# Designing an antibody Fv against an ABM domain-containing protein

The target is an ABM domain-containing protein: MESARLDVLSGREEDFLAAFTEARPLIAVQPGFRSLELRRCLDEGRGSRFLLQVEWETLADHTEGFRRSAEYERWRTLLHPYYSPFPEVEHYGEPVLTA

The starting binder, with VH and VL each numbered sequentially: VH: QVQLVQSGAEVKKPGSSVKVSCKASGGSIRKVLISWVRQAPGQGLEWMGGIILILGITNYAQKFQGRVTITADESTSTAYMELSSLRSEDTAVYYCARTGPLPSPWDLPYWGRGTLVTVSS VL: DIQMTQSPSTLSASVGDRVTITCRASEGIFKYVAWYQQKPGKAPKLLIYKASNLQSGVPSRFSGSRSGTEFTLTISSLQPDDFATYYCQQDEGFPFTFGGGTKVEIK

This is the structural model for those sequences.
């Protein structure tokens, strides 16, 4: 599972969400893509922060497959301009515990 | 061919401001990333910030945040970098550079010749 | 911010030598590293983009590679024209950051 905390330029959140909607097909067509969730931070004063979570069949589907694709070029052009700063991306395995 | 023509050298006093221009030919600046990069004498390259005109987005390196303003005028195909509250350590050559048309990679194949800004009392 | 640590800072080599310059990213970036050549009094010139792609008009003796967060510029057989300073730069995300540079001096 790919996880990233996205800090979006203040005042550009709706433009970012529109760009993200346009970008969704670029990642959704990738080999190994399972699902994507984008959540907005509810904490006061942090309305420009989002949590992105993407499920991949393998880590390599993200880091070698998507990141090297032509679709990633367009994804970056649409979305990366809105980040301030560029996010740190982390990867997690399957759940070790569930309730 | 893409060419970036920068304004001429300037000598400034500490505490003043400088505005360097970068006029592009050989294509629209609307769909490119224009970056400003400086180099102090004998030192390395330092990215200051950039602008993507079609998105109305500017980004600045933290070191320059609050002192640098990057703008562009599509009608004249000209980008500007203004640096305020100048100090002697701001003495440097200031380059403008740009990408190919987006969504191309953000590497910088096109560079201006640079503008020397000297800050002295 | 992503720091790019470049080494060595200075390198002396002879014409014909294989030259390797290294740049390490402080954080996980995957391929958006560019390499620039700069000669005294001139603007930088793009050599390599996306870690390993040769820019049009650049001699094939230049190549780039990635292993994890480590990026390498290689000159397979150094020529007199290759006397210059070389910089890496990450351009995956803002703010862009340059390595400290490597001055290649021909023995």
């Amino acid at each position: 599972m790919e996880s990233a905390r996205l800090d979006v330029l203040s005042g550009r959140e709706e433009d970012f969400l529109a760009a993200f909607t346009e970008a969704r097909p670029l990642i959704a067509v990738q080999p190994g893509f399972r699902s994507l969730e984008l959540r907005r931070c509810l904490d006061e004063g942090r309305g420009s922060r989002f949590l992105l979570q993407v499920e991949w069949e393998t880590l390599a589907d993200h880091t070698e497959g998507f990141r090297r694709s032509a679709e990633y070029e367009r994804w970056r052009t649409l979305l990366h301009p809105y980040y301030s700063p560029f996010p740190e991306v982390e990867h997690y395995g399957e759940p070790v515990l569930t309730a | 061919q893409v060419q970036l023509v920068q304004s001429g050298a300037e000598v400034k006093k500490p505490g003043s401001s400088v505005k360097v221009s970068c006029k592009a030919s050989g294509g629209s600046i609307r769909k490119v990333l224009i970056s400003w990069v400086r180099q102090a004498p004998g030192q390395g390259l330092e990215w200051m910030g950039g602008i993507i005109l079609i998105l109305g987005i500017t980004n600045y390196a933290q070191k320059f945040q609050g002192r640098v303003t990057i703008t562009a005028d599509e009608s004249t195909s000209t980008a500007y970098m203004e640096l305020s509250s100048l100090r002697s350590e701001d003495t440097a050559v200031y380059y403008c550079a740009r990408t190919g048309p987006l969504p191309s990679p953000w590497d910088l194949p096109y560079w201006g010749r640079g503008t020397l800004v000297t800050v002295s009392s | 911010d992503i720091q790019m640590t470049q080494s060595p800072s200075t390198l002396s080599a002879s014409v014909g030598d294989r030259v390797t310059i290294t740049c390490r990213a402080s954080e996980g970036i995957f391929k958006y590293v560019a390499w620039y050549q700069q000669k005294p009094g001139k603007a930088p010139k793009l050599l390599i983009y996306k870690a390993s792609n040769l820019q049009s008009g650049v001699p094939s003796r230049f190549s780039g590679s990635r292993s994890g967060t480590e990026f390498t510029l290689t000159i397979s057989s150094l020529q007199p024209d290759d006397f210059a300073t070389y910089y890496c730069q990450q351009d995956e995300g803002f703010p862009f950051t340059f390595g400290g540079g490597t001055k290649v001096e021909i023995k």

All structures and effects on binding described here are computed predictions, not laboratory measurements.

1. Does the binder bind better with leucine in place of VH Ile52? No, predicted binding is about the same. Both side chains rest against target Pro81, which seems to accept either shape of this aliphatic group. The starting design remains the parent, the best design so far and the basis for the next step.

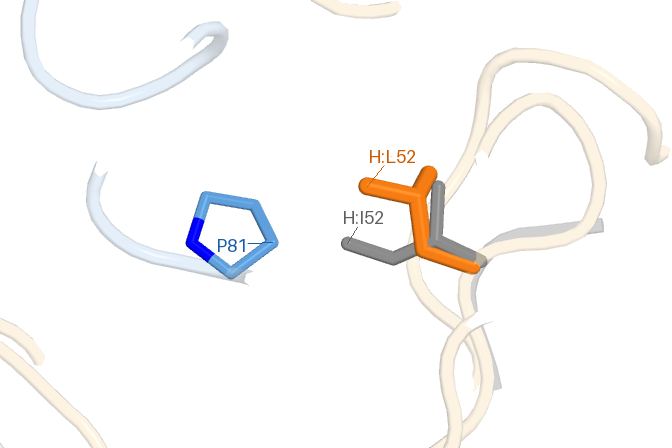
Leucine in place of VH Ile52 beside target Pro81, with the old side chain gray, the new one orange and the target blue. Dashes in these pictures mark polar contacts in a single prediction; the discussion ignores those that don't recur across predictions.

2. Do serine in place of VH Pro105 and proline in place of VL Lys50 make the binder stick better? No, modelled binding stays roughly where it was, and neither mutation is kept. The salt bridge from VL Lys50 to target Glu73 disappears, as does VH Pro105's faint contact with target Arg76. VL Asp91 gains a salt bridge to that arginine, which may offset the losses.

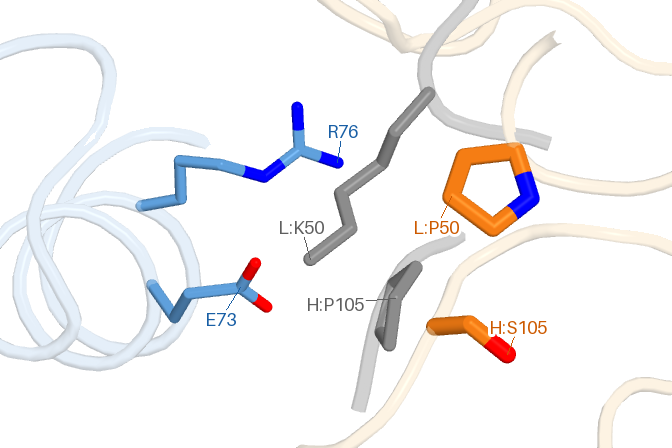
Serine in place of VH Pro105 and proline in place of VL Lys50, with target Glu73 and Arg76.

3. Would binding be better or worse with proline in place of VL Tyr32? Neither, it is expected to be similar, so the parent stands. The tyrosine in CDR-L1 lies against target Tyr72 and Arg76, whereas proline only grazes the arginine. The aromatic ring appears dispensable in this parent.

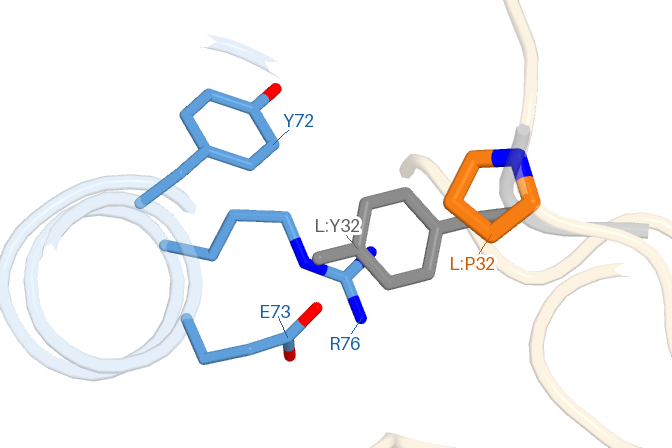
Proline in place of VL Tyr32, with target Tyr72, Glu73 and Arg76.

4. What affinity change is expected with arginine in place of VH Asn59? A large increase. The short asparagine in CDR-H2 scarcely reaches target Pro81, Tyr83 and Ser84. Arginine packs against target Leu9 and hydrogen-bonds to the backbone of Pro81 and Tyr83. Its length and hydrogen-bond donors probably let it engage carbonyls that asparagine cannot. This variant becomes the parent.

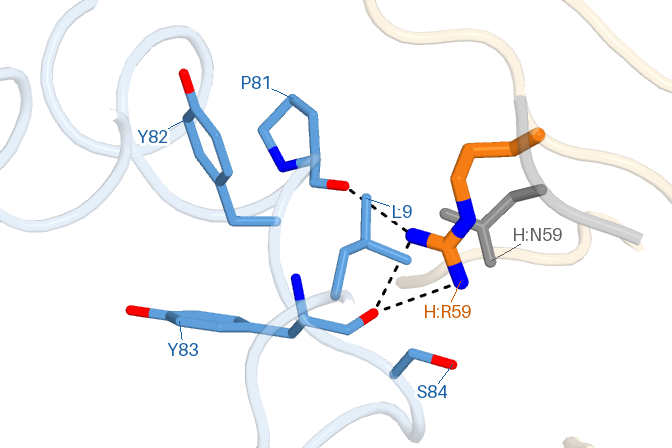
Arginine in place of VH Asn59, with target Leu9, Pro81, Tyr82, Tyr83 and Ser84.

5. Does the binder bind better with tyrosine in place of VL Glu92? No, predicted binding is worse, and the parent is unchanged. Tyrosine preserves this CDR-L3 position's contacts with target Arg76 and Phe86, adding a hydrogen bond to Arg67 and packing on His80. Elsewhere, VH Pro105, VH Trp106 and VL Ile2 lose packing on target Glu73, His80 and Phe86, respectively, which may outweigh the gains.

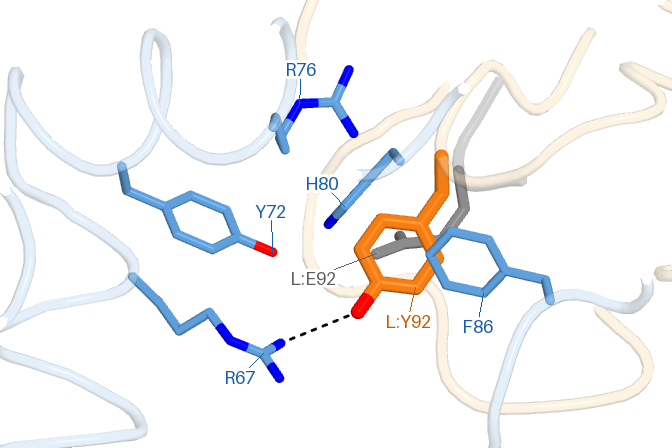
Tyrosine in place of VL Glu92, with target Arg67, Tyr72, Arg76, His80 and Phe86.

6. Do arginine in place of VH Pro105 and tyrosine in place of VH Trp106 strengthen binding? No, they make modelled binding far worse and are dropped. In CDR-H3, proline's packing on target Glu73 gives way to a glancing contact, despite arginine's complementary charge. Tyrosine stays against target Arg76 but trades His80 and Pro81 for Thr77. Either mutation could be responsible.

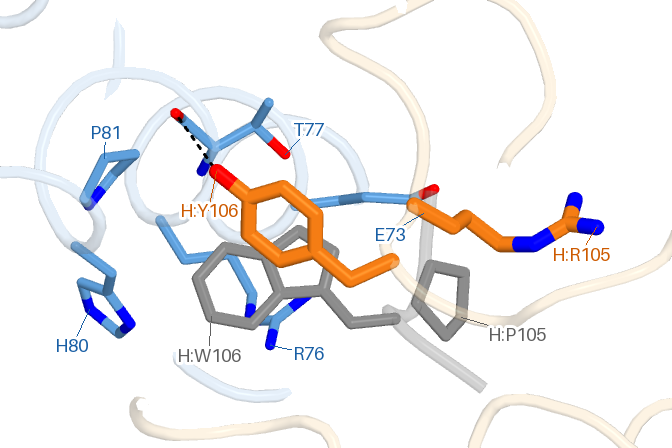
Arginine in place of VH Pro105 and tyrosine in place of VH Trp106, with target Glu73, Arg76, Thr77, His80 and Pro81.

7. Would binding be better or worse with phenylalanine in place of VH Trp106 and tyrosine in place of VL Lys31? Better, by prediction, and both join the parent. Lysine hydrogen-bonds to the backbone of target Arg67. Tyrosine instead lies against target Arg67 and Arg68 and hydrogen-bonds to Glu64 and the Thr63 backbone. Phenylalanine keeps target Arg76 but releases His80 and Pro81. The tyrosine's broader contact is a plausible cause, though neither mutation is tested alone.

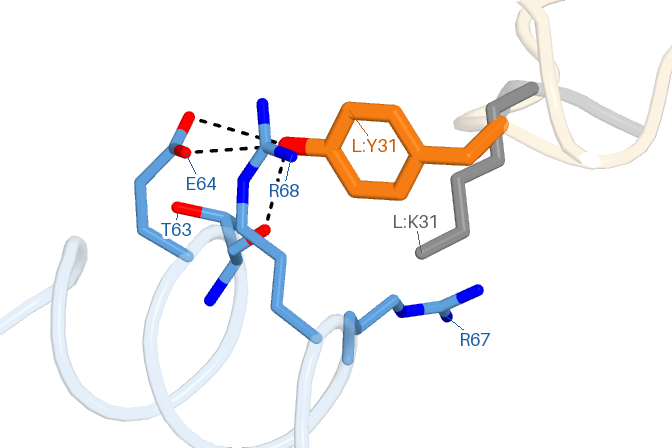
Tyrosine in place of VL Lys31, with target Thr63, Glu64, Arg67 and Arg68.

8. What affinity change is expected with threonine in place of both VH Pro105 and VL Lys50? A decrease, so the parent stays. Proline packs on target Glu73 and lysine forms a salt bridge with it, while the threonines hardly reach it. That loss may matter here, but replacing both residues is tolerated in step 2, so the salt bridge alone does not explain the result.

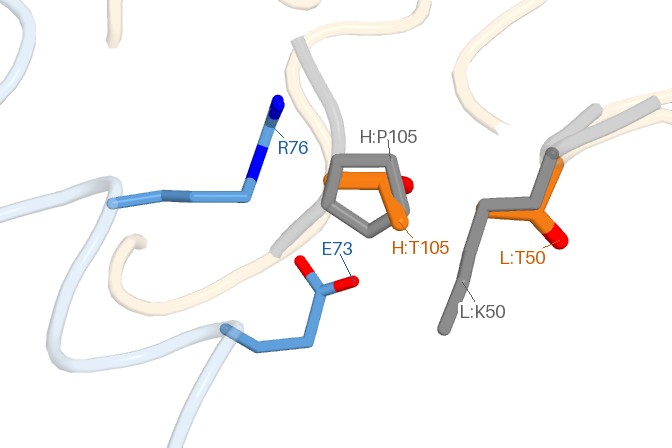
Threonine in place of VH Pro105 and VL Lys50, with target Glu73 and Arg76.

9. Does the binder bind better with aspartate in place of VL Tyr32 and tyrosine in place of VL Glu92? Yes, predicted binding is better, and both are carried forward. VL Asp32 gives up a hydrogen bond to target Glu73 and sits near its like charge, but gains a salt bridge to Arg76 and a hydrogen bond to Tyr72. VL Tyr92 loses glutamate's salt bridge to target Arg67 and packs on His80 as well as Phe86. Since this tyrosine alone fares worse in step 5, its effect may depend on its neighbors, or the aspartate may outweigh its cost.

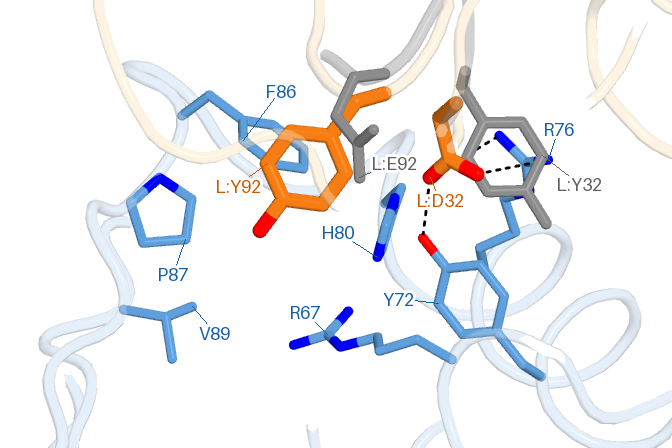
Aspartate in place of VL Tyr32 and tyrosine in place of VL Glu92, with target residues including Arg67, Tyr72, Arg76, His80 and Phe86.

10. Does aspartate in place of VH Gly56 make the binder stick better? No, computed binding hardly moves, and glycine stays. Both residues hydrogen-bond to target Arg12 through their own backbone, and the added carboxylate forms no salt bridge with it.

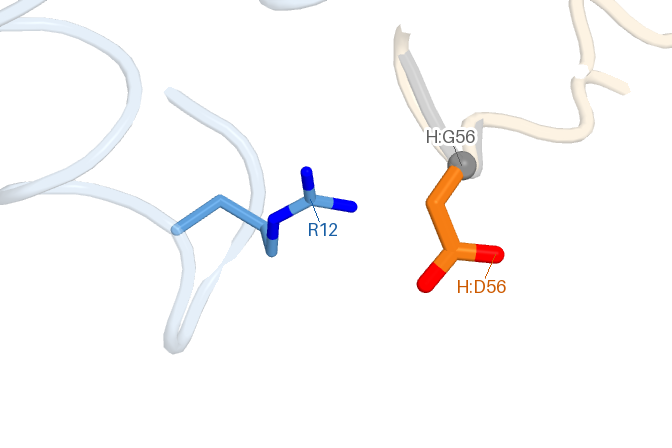
Aspartate in place of VH Gly56, with target Arg12.

11. Would binding be better or worse with phenylalanine in place of VH Ile52 and tyrosine in place of VL Asp32? Far worse, by prediction, so neither is kept. Phenylalanine meets target Pro81 as isoleucine does. Tyrosine regains its hydrogen bond to target Glu73 but forfeits the salt bridge to Arg76, while VL Tyr31 loses its hold on target Glu64. This fits a useful role for VL Asp32, although the bulkier phenylalanine may also contribute.

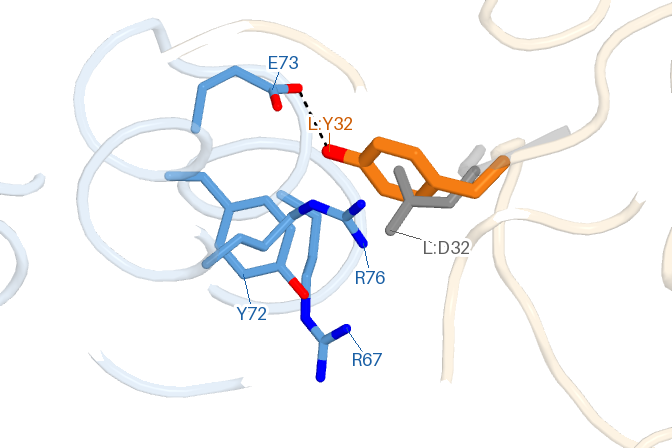
Tyrosine in place of VL Asp32, with target Arg67, Tyr72, Glu73 and Arg76.

12. What affinity change is expected with aspartate in place of VH Gly56 and valine in place of VL Ile29? None to speak of, and the parent stands. The backbone hydrogen bond to target Arg12 again survives, and neither isoleucine nor valine at VL 29 makes lasting contact with the target.

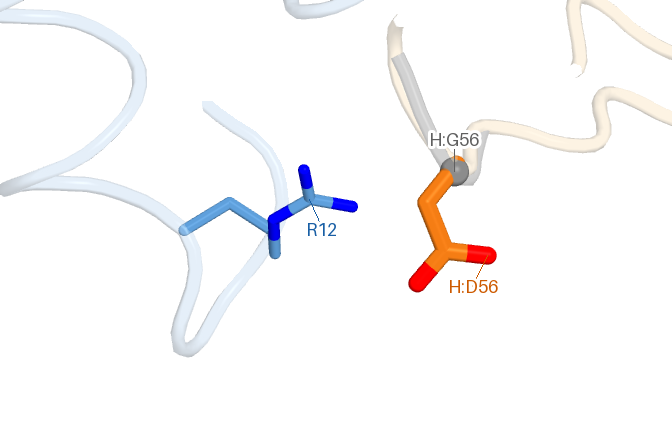
Aspartate in place of VH Gly56, beside target Arg12.

13. Does the binder bind better with phenylalanine in place of VH Ile57 and arginine in place of VL Lys50? No, predicted binding is far worse, and both are discarded. Phenylalanine adds target Arg12 to isoleucine's contacts with Leu9, Pro81 and Tyr82, but VH Ile52 comes away from target Pro81. Arginine keeps the salt bridge to target Glu73 and loses the hydrogen bond to the Arg67 backbone. Either larger side chain may unsettle its neighbors.

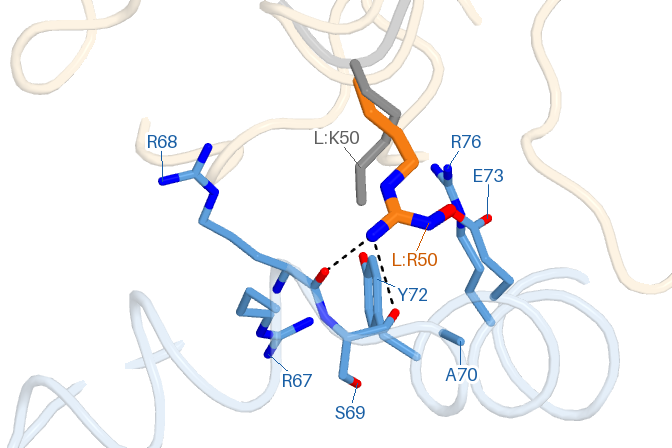
Arginine in place of VL Lys50, with target residues including Arg67, Tyr72, Glu73 and Arg76.

14. Do asparagine in place of VH Arg59 and tryptophan in place of VL Tyr31 strengthen binding? No, they weaken modelled binding, and the parent is retained. Asparagine gives up the packing on target Leu9 and the hydrogen bonds to the Pro81 and Tyr83 backbone. Tryptophan still lies against target Glu64 and Arg68, but hydrogen-bonds to the Thr63 backbone instead of Glu64. Step 4 points to the lost arginine as a likely cause, leaving tryptophan's own effect unknown.

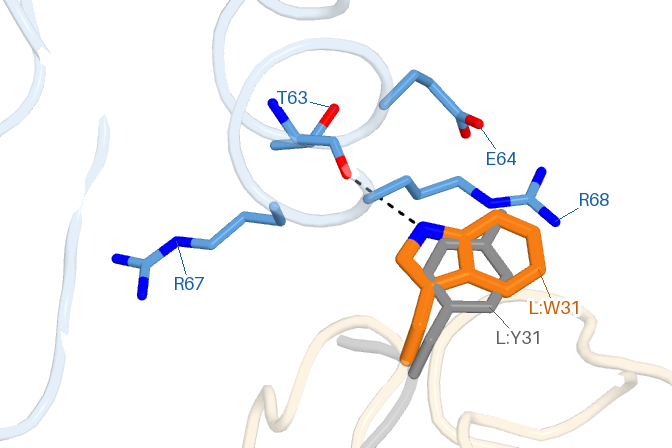
Tryptophan in place of VL Tyr31, with target Thr63, Glu64, Arg67 and Arg68.

15. Would binding be better or worse with tryptophan in place of VL Asp91? It is predicted to be far worse, so aspartate stays. This CDR-L3 residue holds target Arg76 by a salt bridge and a backbone hydrogen bond. Tryptophan offers only packing, and VL Asp32 loses its salt bridge to the same arginine. A bulky ring seems a poor substitute for that charge pairing.

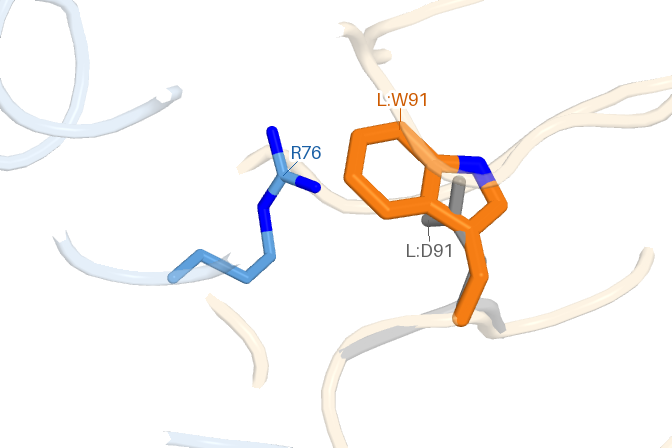
Tryptophan in place of VL Asp91, with target Arg76.

16. What affinity change is expected with alanine in place of VH Thr58? Essentially none, and the mutation is not kept. Although its neighbors VH Ile57 and VH Arg59 both engage the target, neither threonine nor alanine does so steadily, which probably explains the tolerance.

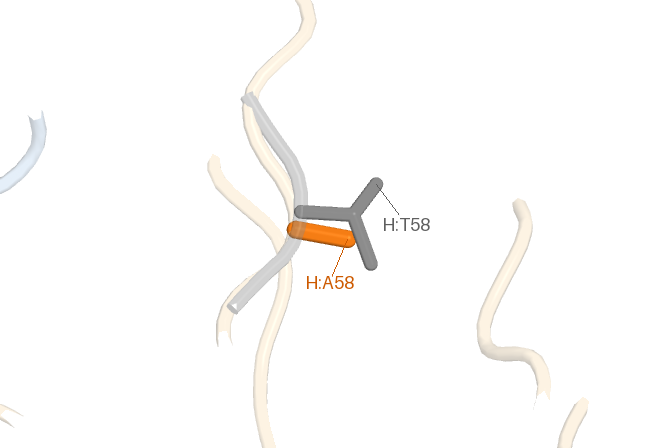
Alanine in place of VH Thr58, with no target residue near enough to draw.

17. Does the binder bind better with glutamine in place of VL Lys50 and serine in place of VL Asp91? No, computed binding is far worse, and the parent stands. Glutamine hydrogen-bonds to target Glu73, and serine keeps the backbone hydrogen bond to target Arg76, but both salt bridges vanish. Neutral polar groups appear insufficient at one or both positions.

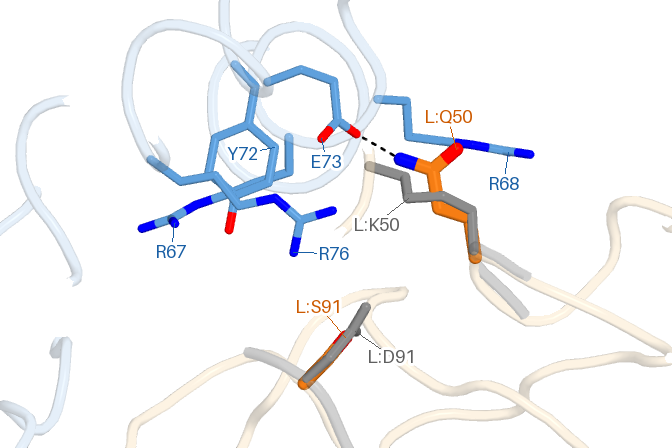
Glutamine in place of VL Lys50 and serine in place of VL Asp91, with target Arg67, Arg68, Tyr72, Glu73 and Arg76.

18. Does aspartate in place of VL Phe94 make the binder stick better? No, it makes predicted binding far worse and is dropped. The CDR-L3 phenylalanine covers target His80 and Pro81, whereas aspartate merely brushes Phe86. VH Arg59 also loses its packing on target Leu9, and VL Tyr92 its backbone hydrogen bond to target His80. A small charged group probably cannot replace the ring's nonpolar surface.

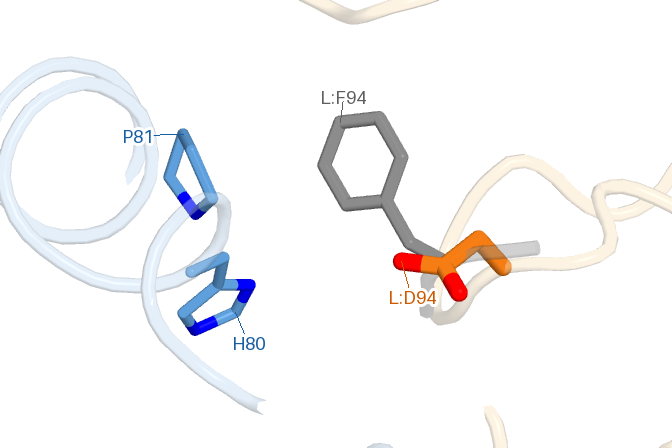
Aspartate in place of VL Phe94, with target His80 and Pro81.

The best design overall is the parent made in step 9: VH: QVQLVQSGAEVKKPGSSVKVSCKASGGSIRKVLISWVRQAPGQGLEWMGGIILILGITRYAQKFQGRVTITADESTSTAYMELSSLRSEDTAVYYCARTGPLPSPFDLPYWGRGTLVTVSS VL: DIQMTQSPSTLSASVGDRVTITCRASEGIFYDVAWYQQKPGKAPKLLIYKASNLQSGVPSRFSGSRSGTEFTLTISSLQPDDFATYYCQQDYGFPFTFGGGTKVEIK

It differs from the start by VH Arg59, VH Phe106, VL Tyr31, VL Asp32 and VL Tyr92. It is predicted to bind far better, and its interface is modelled with confidence.

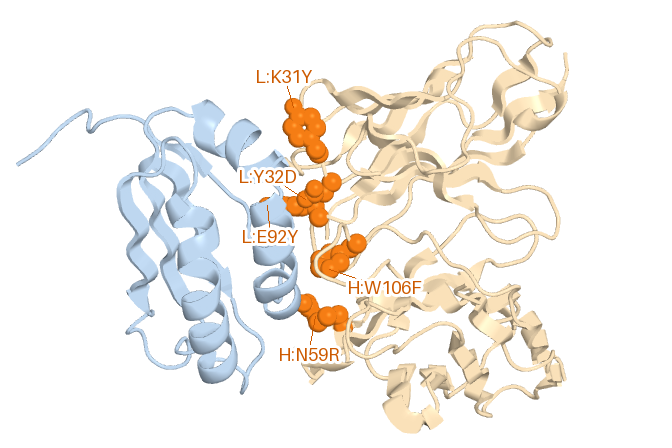
The whole final complex, with the target pale blue, the binder pale orange and the side chains that differ from the start as orange spheres.

What does this target want from a binder? The predictions most clearly favor arginine at VH 59 to reach the target backbone at Pro81 and Tyr83, aspartate at VL 91 to pair with target Arg76, and a nonpolar ring at VL 94 against target His80 and Pro81. Less directly, paired mutations support a second aspartate at VL 32, tyrosine at VL 31 beside target Glu64 and Arg68, and keeping VL Lys50 and VH Pro105 next to target Glu73. Aliphatic residues at VH 52 and 57 pack around target Pro81. VH Phe106 and VL Tyr92 supply aromatic contacts, though neither is shown to help alone.

The predictions disfavor shortening VH Arg59 to asparagine, a bulky ring at VL 91 and an acid at VL 94. They also caution against neutralizing VL 50 and VL 91 together and, less certainly, against phenylalanine at VH 52 or 57. The mutations tried at VH 56, VH 58 and VL 29, where side chains do not engage the target, bring no expected gain.